# Designing a Minibinder Against Hydroxyacylglutathione Hydrolase

## The target surface and the starting design

One phenylalanine gives this site its character: it sits on a strand of the target, and several side chains from a single binder helix crowd against it. The target is hydroxyacylglutathione hydrolase from an unclassified gammaproteobacterium, and the sequence shown may be one domain of it. Nobody has made or tested any of these binders; the structures and the binding outcomes alike are computed.

Target sequence: MESLHTKFKIFDIPGHTKGHIGYFSQNRLFCGDTLFAGGCGRLFEGTPQQMLQSLEKIAGLPLSTQIYCAHEYTLSNLRFALSVEPNNLTLQERFKQTEQLRMKGIATVPSTLTIELETNPFLRCGQKALIQTALAHSQQSELSKTEVFSIIRALKDKF

Starting minibinder sequence: QDEEVDVTVTLERSPSGDGLYNLTIEITNAKRRPSPDLAFAFAYFAAREFGLDPDRIRLPRLTLRLRPQ

Computed backbone of the complex, before any changes:
Amino acid sequence: MESLHTKFKIFDIPGHTKGHIGYFSQNRLFCGDTLFAGGCGRLFEGTPQQMLQSLEKIAGLPLSTQIYCAHEYTLSNLRFALSVEPNNLTLQERFKQTEQLRMKGIATVPSTLTIELETNPFLRCGQKALIQTALAHSQQSELSKTEVFSIIRALKDKF
Amino acid sequence: QDEEVDVTVTLERSPSGDGLYNLTIEITNAKRRPSPDLAFAFAYFAAREFGLDPDRIRLPRLTLRLRPQ
């Protein structure tokens, strides 16, 4: 029998559910269904504003933070990400590398916060490319960041 | 303001003799129940911490112990 004892700081990160929490210790975040590799959770009980605030809290962590999400959805998430940000070269490379890992049955979790900020559309709703994609699916001439997030989330729900 | 919990990760060889490991994750001092969806992420974390192949770990058990106020 082997044991490890450690302390985790609790993060309130609602959006998927109203009471969703994450666990942080040093450079590791266990975020459940709030943030995935290349994606984010569906809005089951929360609002777009709640989820975006939670994701921005995560985005404020150290860039070396390892993201331990709850599911191996990475490849399908990155296919969606490419559909809304096709000219992102880092994302294109991440997708190729993820394909190779998954062909070998190798887990893509954890990921780093760095790669999530560079490639995850739900952390990039302030970027010109995501704003332009969201505008193309709206009757409005300008969108708040929350409105961009809501449109991108809705596109993924239909994807 | 800053809520913290104590986490104990325990690894035991399966009593069935199949060469697999049982992983138990015990969270104490929690004021709120953790999501069971975190079990798989904790399994990957534990595998890395103990230098094990994650395929050798049976489903992790999540145990919650609350302290009385």
């Amino acid at each position: 029998m082997e044991s490890l004892h450690t302390k985790f700081k609790i993060f309130d990160i609602p959006g998927h559910t109203k009471g969703h929490i994450g666990y942080f210790s040093q450079n590791r975040l266990f975020c459940g269904d709030t943030l995935f590799a290349g994606g984010c959770g569906r809005l089951f009980e929360g609002t777009p504003q709640q989820m975006l605030q939670s994701l921005e809290k995560i985005a404020g962590l150290p860039l070396s933070t390892q993201i331990y999400c709850a599911h191996e959805y990475t490849l399908s998430n990155l296919r969606f990400a490419l559909s809304v940000e096709p000219n992102n070269l880092t994302l294109q490379e991440r997708f190729k590398q993820t394909e190779q890992l998954r062909m070998k049955g190798i887990a893509t979790v954890p990921s780093t916060l760095t790669i999530e900020l560079e490639t995850n559309p739900f952390l990039r709703c302030g970027q010109k490319a995501l704003i332009q994609t969201a505008l193309a699916h709206s009757q409005q001439s300008e969108l708040s960041k929350t409105e961009v997030f809501s449109i991108i989330r809705a596109l993924k729900d239909k994807f | 303001q800053d809520e913290e919990v104590d986490v104990t990760v325990t690894l035991e060889r399966s009593p069935s003799g199949d060469g697999l490991y049982n992983l138990t994750i015990e969270i104490t001092n929690a004021k709120r129940r953790p999501s069971p969806d975190l079990a798989f992420a904790f399994a990957y974390f534990a595998a890395r911490e103990f230098g094990l192949d994650p395929d050798r770990i049976r489903l992790p058990r999540l145990t919650l112990r609350l302290r009385p106020q």

The phenylalanine is the target's Phe30, with Tyr23 and Tyr68 as aromatic neighbors. The binder met this surface with its first helix. Its first strand paired, backbone to backbone, with the target strand running from Glu2 to Ile10, and a loop before the helix reached Asp12 and Ile21. Each step below changed the working design, meaning the best one so far.

## The loop before the helix, and its surroundings

The first step was Arg32 to Lys, in the binder's loop. Arg32 formed a salt bridge with the target's Asp12 and packed on Ile21. The Arg32 to Lys variant's predicted binding underperformed the working design, which stayed as it was. The model gave no reliable placement for the new lysine. Lysine keeps the positive charge, so charge alone was probably not enough; arginine's broader head group may suit this spot better.

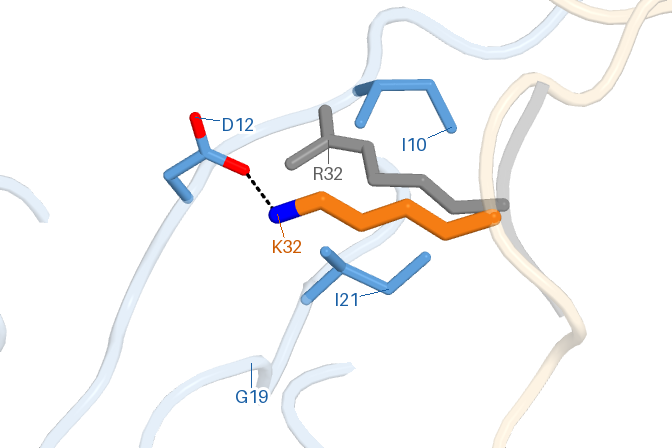
Close-up of Arg32 to Lys, with the old side chain in gray, the new one in orange and the target's Ile10, Asp12, Gly19 and Ile21 in blue. The close-ups each come from a single predicted structure, whose polar contacts are dashed; a bond that most other predictions lack is treated as absent in the text.

The next step combined Val5 to Ser on the first strand, Arg32 to Lys again, and Phe40 to Leu on the helix. Val5 paired with the target's Phe8 through its backbone and packed on Ile10 and Tyr23, while Phe40 only grazed Ala70. Should the binder carry all three changes, its affinity for the target was predicted to fall, so none was kept. No new contacts could be read with confidence. The lysine had already done poorly alone, so the other two changes cannot be judged from this step.

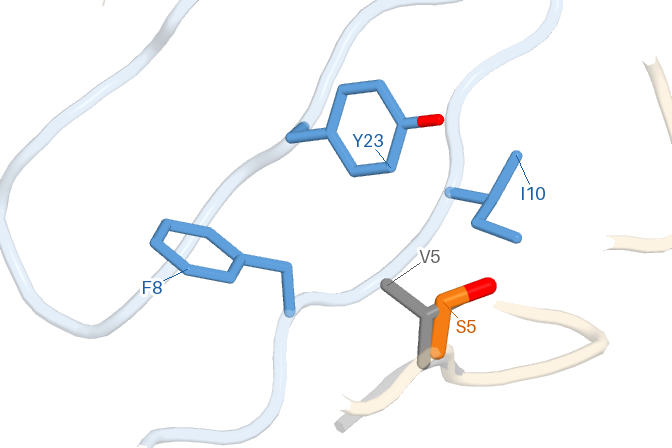
Close-up of Val5 to Ser, with the target's Phe8, Ile10 and Tyr23.

A third step made four changes: Ile27 to Tyr on the second strand, and Asp37 to Glu, Phe42 to Ile and Phe45 to Leu on the helix. Ile27 lightly touched the target's Tyr23. Asp37 packed on Ala70 but lay near Asp33, a like charge. Phe42 packed on Phe30, and Phe45 covered Leu4, Arg28, Phe30 and Tyr68. On a quick pass, the set seemed to hurt predicted binding, and the working design was kept. The new contacts were again unclear. Losing two aromatic rings beside Phe30 may have mattered, but the step cannot separate the four changes.

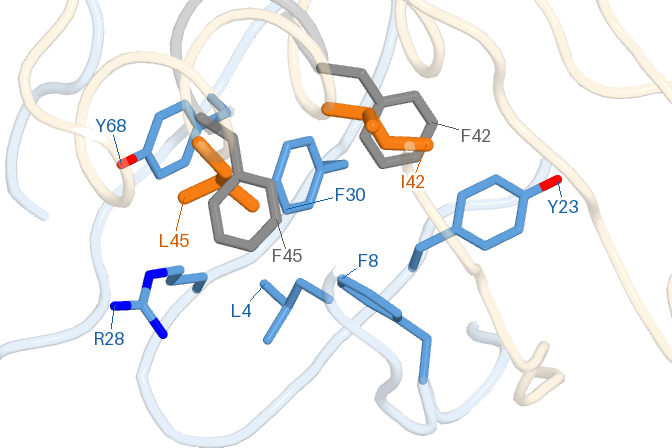
Close-up of Phe45 to Leu and Phe42 to Ile, laid onto the earlier design's pose, with the target's Leu4, Phe8, Tyr23, Arg28, Phe30 and Tyr68.

## Along the binder's first strand

Thr10 to Arg came next. Thr10 packed on the target's Met1 and hydrogen-bonded to Ser3. Following Thr10 to Arg, predicted binding to the target was about unaltered, and the change was not carried forward. The arginine made only slight contact with Glu2 and Ser3, and the binder's Asp2 lost its salt bridge with Lys9. Attraction between the new positive charge and Glu2 may have offset the losses.

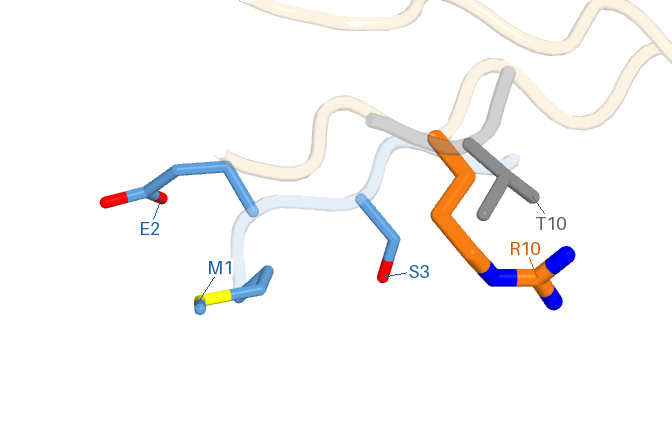
Close-up of Thr10 to Arg, with the target's Met1, Glu2 and Ser3.

Glu4 to Gln removed a negative charge from a residue that packed on the target's Phe8. The Glu4 to Gln variant's predicted binding roughly paralleled that of the working design, which remained in place. Glutamine still packed on Phe8, and nearby Thr10 traded its hydrogen bond with Ser3 for packing. The two side chains are similar in size, which probably explains the even result.

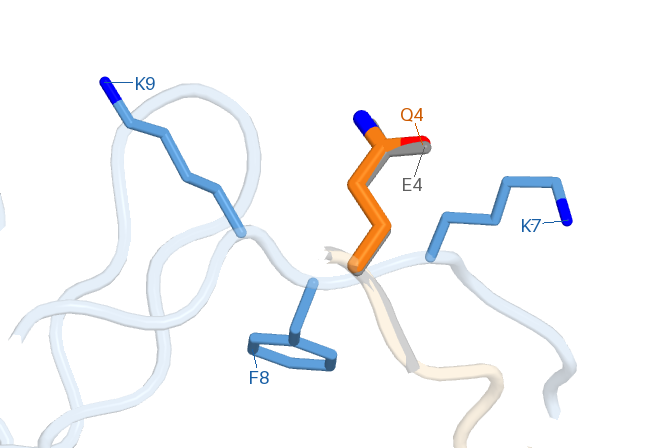
Close-up of Glu4 to Gln, with the target's Lys7, Phe8 and Lys9.

The following step returned to Val5, this time with Val5 to Leu alone. The valine still paired with Phe8 and packed on the target's Ile10 and Tyr23. Should the binder carry Val5 to Leu, its affinity for the target was predicted to fall, and valine stayed. The model did not settle on contacts for the leucine. Its extra bulk may simply have been too much for this position.

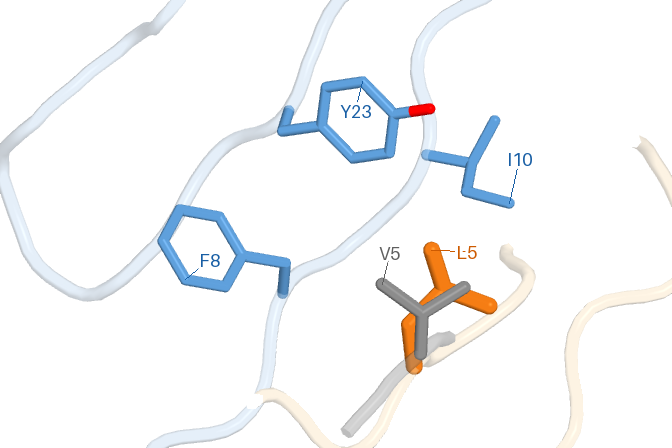
Close-up of Val5 to Leu, with the target's Phe8, Ile10 and Tyr23.

Asp6 to Ser tested a charged pair, since Asp6 formed a salt bridge with the target's Lys7. A quick pass on Asp6 to Ser suggested a roughly neutral effect on predicted binding, and the aspartate was retained. The serine made only light contact with Thr6 and Lys7, while the binder's Glu4 now packed on Lys7. That salt bridge was probably worth little overall.

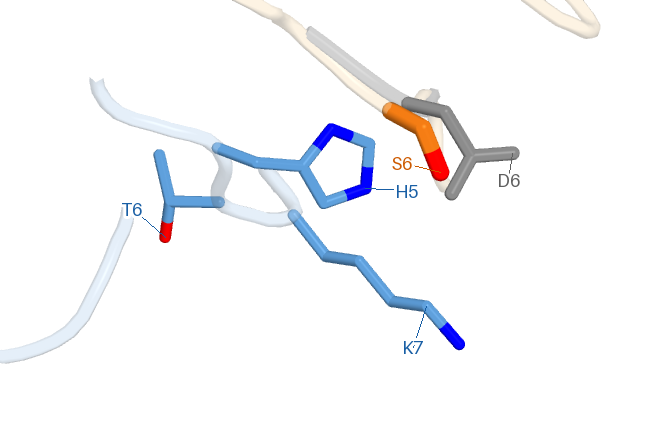
Close-up of Asp6 to Ser, with the target's His5, Thr6 and Lys7.

## From the loop to the two ends of the strand

Pro34 to Trp changed the loop residue that packed on the target's Tyr23. Following Pro34 to Trp, predicted binding to the target was reduced, and proline stayed. The tryptophan's contacts could not be read reliably. It could in principle stack on a tyrosine, but it is much larger than proline and may not have fitted.

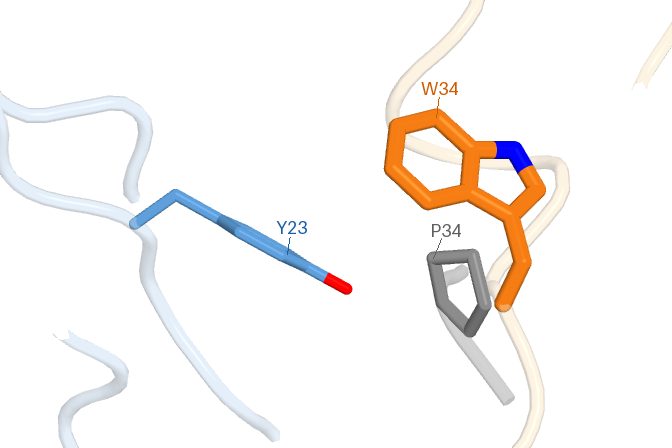
Close-up of Pro34 to Trp, with the target's Tyr23.

Glu12 to Leu changed the far end of the first strand, where Glu12 packed on the target's Met1. The Glu12 to Leu variant's predicted binding was about level with the working design, so the glutamate was kept. Leucine packed on Met1 too, which fits the small effect.

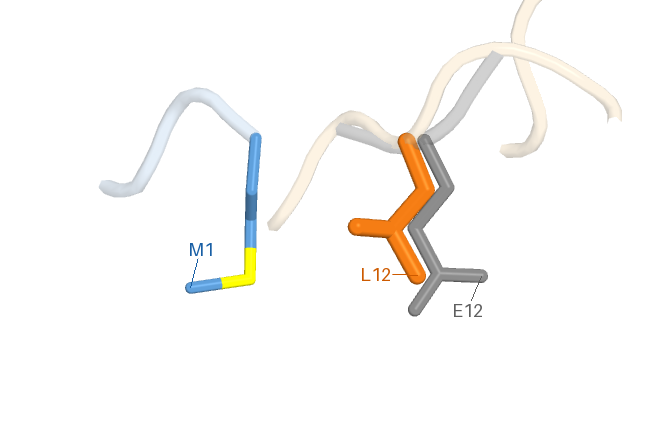
Close-up of Glu12 to Leu, with the target's Met1.

At the strand's other end, Asp2 to Glu lengthened an acidic side chain that formed a salt bridge with the target's Lys9. Should the binder carry Asp2 to Glu, its affinity for the target was predicted to rise, and this variant became the working design. The contacts do not explain why: the new glutamate held no steady contact, although Glu4 now packed on Lys9, and Ala41 lost its packing on Phe30.

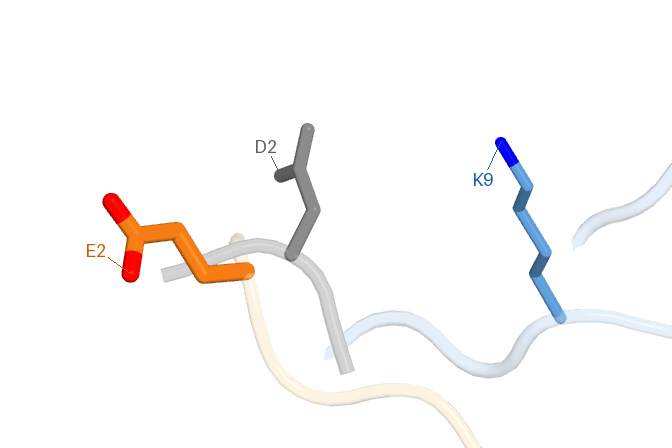
Close-up of Asp2 to Glu, with the target's Lys9.

## Across the helix face

Arg48 to Tyr was made on the helix, where Arg48 now packed on the target's Pro110. On a quick pass, Arg48 to Tyr seemed to hurt predicted binding, so arginine stayed. The tyrosine only brushed Tyr68, even as Glu2 gained packing on Lys9. The lost packing against Pro110 is a likely cause.

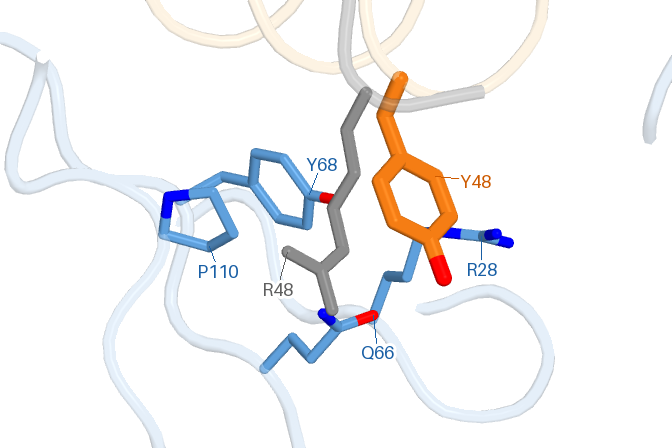
Close-up of Arg48 to Tyr, with the target's Arg28, Gln66, Tyr68 and Pro110.

Phe50 to Leu came near the end of the same helix, at a residue packed on the target's Leu4. Following Phe50 to Leu, predicted binding to the target was greatly reduced, and phenylalanine was kept. The leucine packed on Glu2 instead, and Tyr44 lost its packing on Tyr68, though Ala41 regained Phe30. A smaller side chain without a ring probably fills this spot poorly, but the contacts do not fully account for so large a drop.

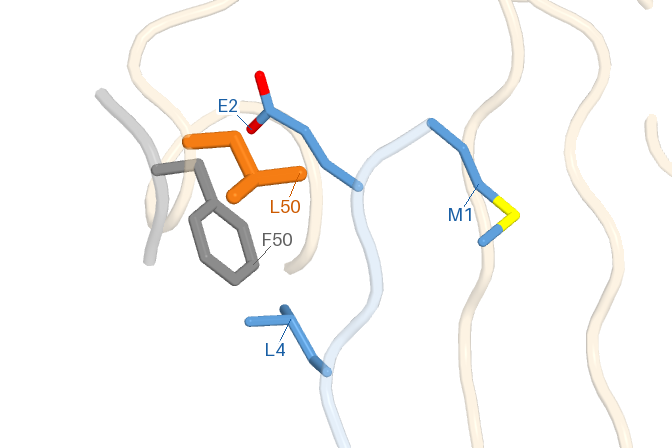
Close-up of Phe50 to Leu, with the target's Met1, Glu2 and Leu4.

Ala41 to Ser added a hydroxyl to a small residue that packed on the target's Tyr68. The Ala41 to Ser variant's predicted binding outperformed the working design, and the serine was carried forward. Its side chain hydrogen-bonded to the backbone of Gly32, Tyr68 and Cys69 while packing on Phe30 and Tyr68. Adding polarity with little extra bulk is the likely advantage.

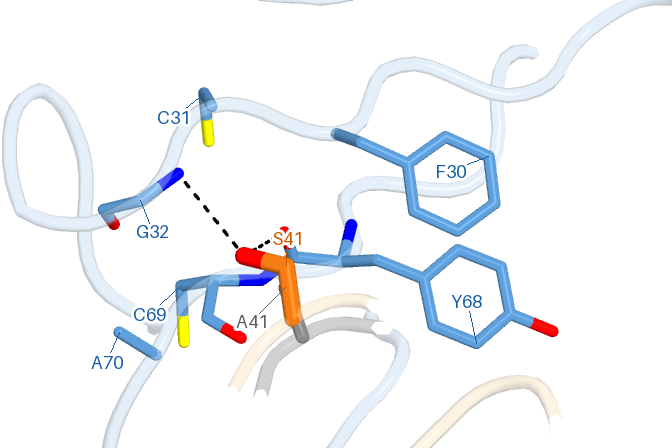
Close-up of Ala41 to Ser, with the target's Phe30, Cys31, Gly32, Tyr68, Cys69 and Ala70.

Another step joined Val5 to Ala and Val9 to Leu on the strand with Asp37 to Ser and Phe45 to Arg on the helix. Val5 and Val9 paired with the target's Phe8 and Leu4 through their backbones, and Val5 also packed on Ile10 and Tyr23. Asp37 touched Gly32 and Asp33, and Phe45 packed on Leu4, Arg28, Phe30 and Tyr68. Should the binder carry all four changes, its affinity was predicted to rise, and together they formed the new working design. Both backbone pairings survived; Ala5 lost Ile10, while Leu9 gained packing on Leu4. Ser37 kept its contacts without the like charge near Asp33, which may have helped. Arg45 kept its predecessor's contacts but lay near the like-charged Arg28, and Glu49 lost its salt bridge there. No single change can take the credit.

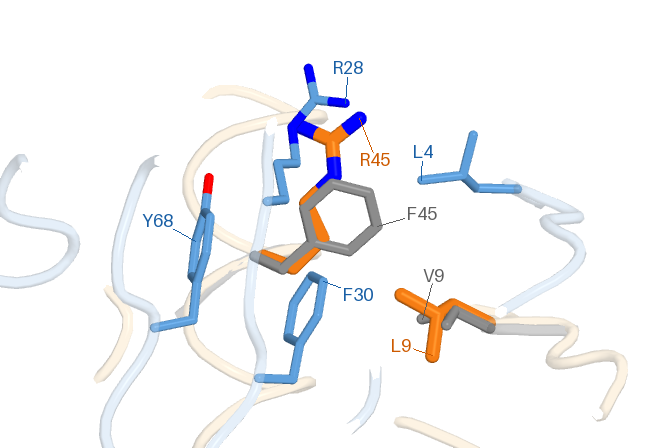
Close-up of Phe45 to Arg and Val9 to Leu, with the target's Leu4, Arg28, Phe30 and Tyr68.

Tyr44 to Phe removed a hydroxyl from a side chain that packed on the target's Tyr68 and Val109 and hydrogen-bonded to the backbone of Glu72. A quick pass on Tyr44 to Phe pointed to a nearly neutral effect on predicted binding, and the tyrosine was kept for the time being. The phenylalanine gave up the hydrogen bond but added packing on Ala70 and His71, a trade that may have balanced out.

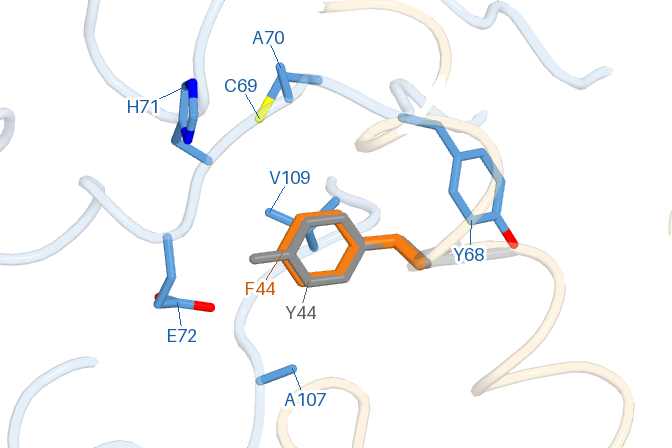
Close-up of Tyr44 to Phe, with the target's Tyr68, Cys69, Ala70, His71, Glu72, Ala107 and Val109.

The next step repeated Tyr44 to Phe and added Leu38 to Ile on the helix and Leu64 to Val on the third strand. Leu38 packed on the target's Tyr23 and Phe30; Leu64 had no steady contact with the target. Following these three changes, predicted binding to the target was enhanced, and all were carried forward. Ile38 kept its aromatic neighbors and added Cys31, Phe44 packed as before, and Val64 still made no steady contact. Since Tyr44 to Phe was about neutral alone, the gain probably needed at least one of the other changes, but which one is unresolved.

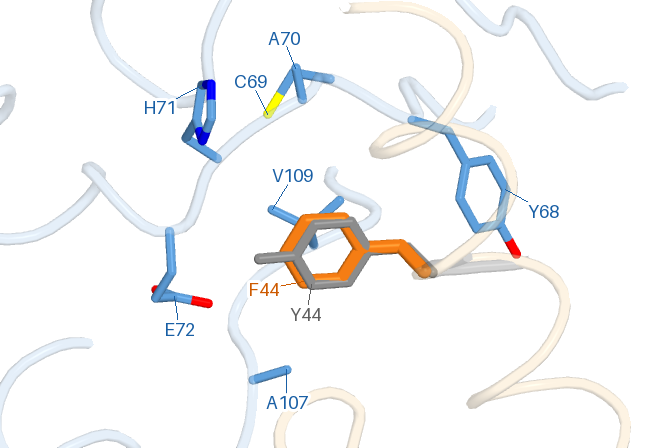
Close-up of Tyr44 to Phe, with the target's Tyr68, Cys69, Ala70, His71, Glu72, Ala107 and Val109.

## What this target wants from a binder

That last variant was the best design overall, with predicted binding far better than the start's.

Final minibinder sequence: QEEEADVTLTLERSPSGDGLYNLTIEITNAKRRPSPSIAFSFAFRAAREFGLDPDRIRLPRLTVRLRPQ

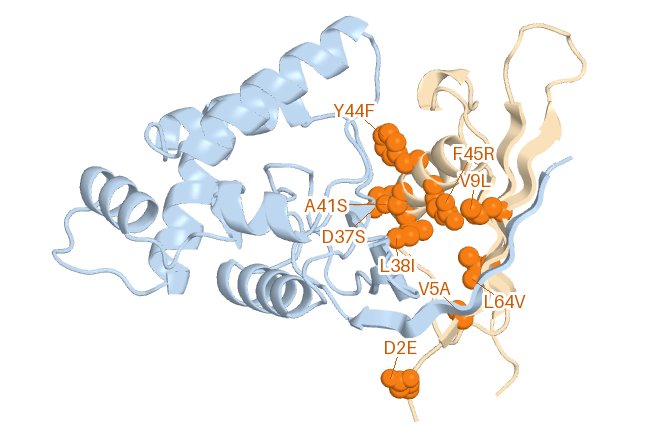
The whole final complex, with the target in pale blue, the binder in pale orange and the side chains that differ from the start as orange spheres.

The predictions favor a helix that covers Phe30, Tyr23 and Tyr68 with well-fitted side chains. Position 50 wants phenylalanine rather than leucine, and position 48 wants arginine rather than tyrosine. Position 41 suits a small side chain with a hydroxyl. Position 44 accepts either tyrosine or phenylalanine. At 38, isoleucine is promising but was never isolated.

In the loop, keep Arg32 facing Asp12, since lysine is a poor stand-in, and keep the compact Pro34 against Tyr23. Near Asp33, serine at position 37 looks preferable to an acid, though it was tested only alongside other changes. Arginine at 45 carries the same doubt, and it sits close to Arg28.

On the first strand, backbone pairing runs through most of the interface. Position 5 seems to want a small, nonpolar side chain: leucine did worse alone, while alanine appeared only within a successful group. Positions 4, 6, 10 and 12 tolerated the single changes tried, so they offer room for other design goals. Glutamate at position 2 was favored over aspartate, and in the final model it forms a salt bridge with Lys9.

Avoid extra bulk at positions 5 and 34, and avoid trading away Arg32, Arg48 or Phe50 for the replacements tried here.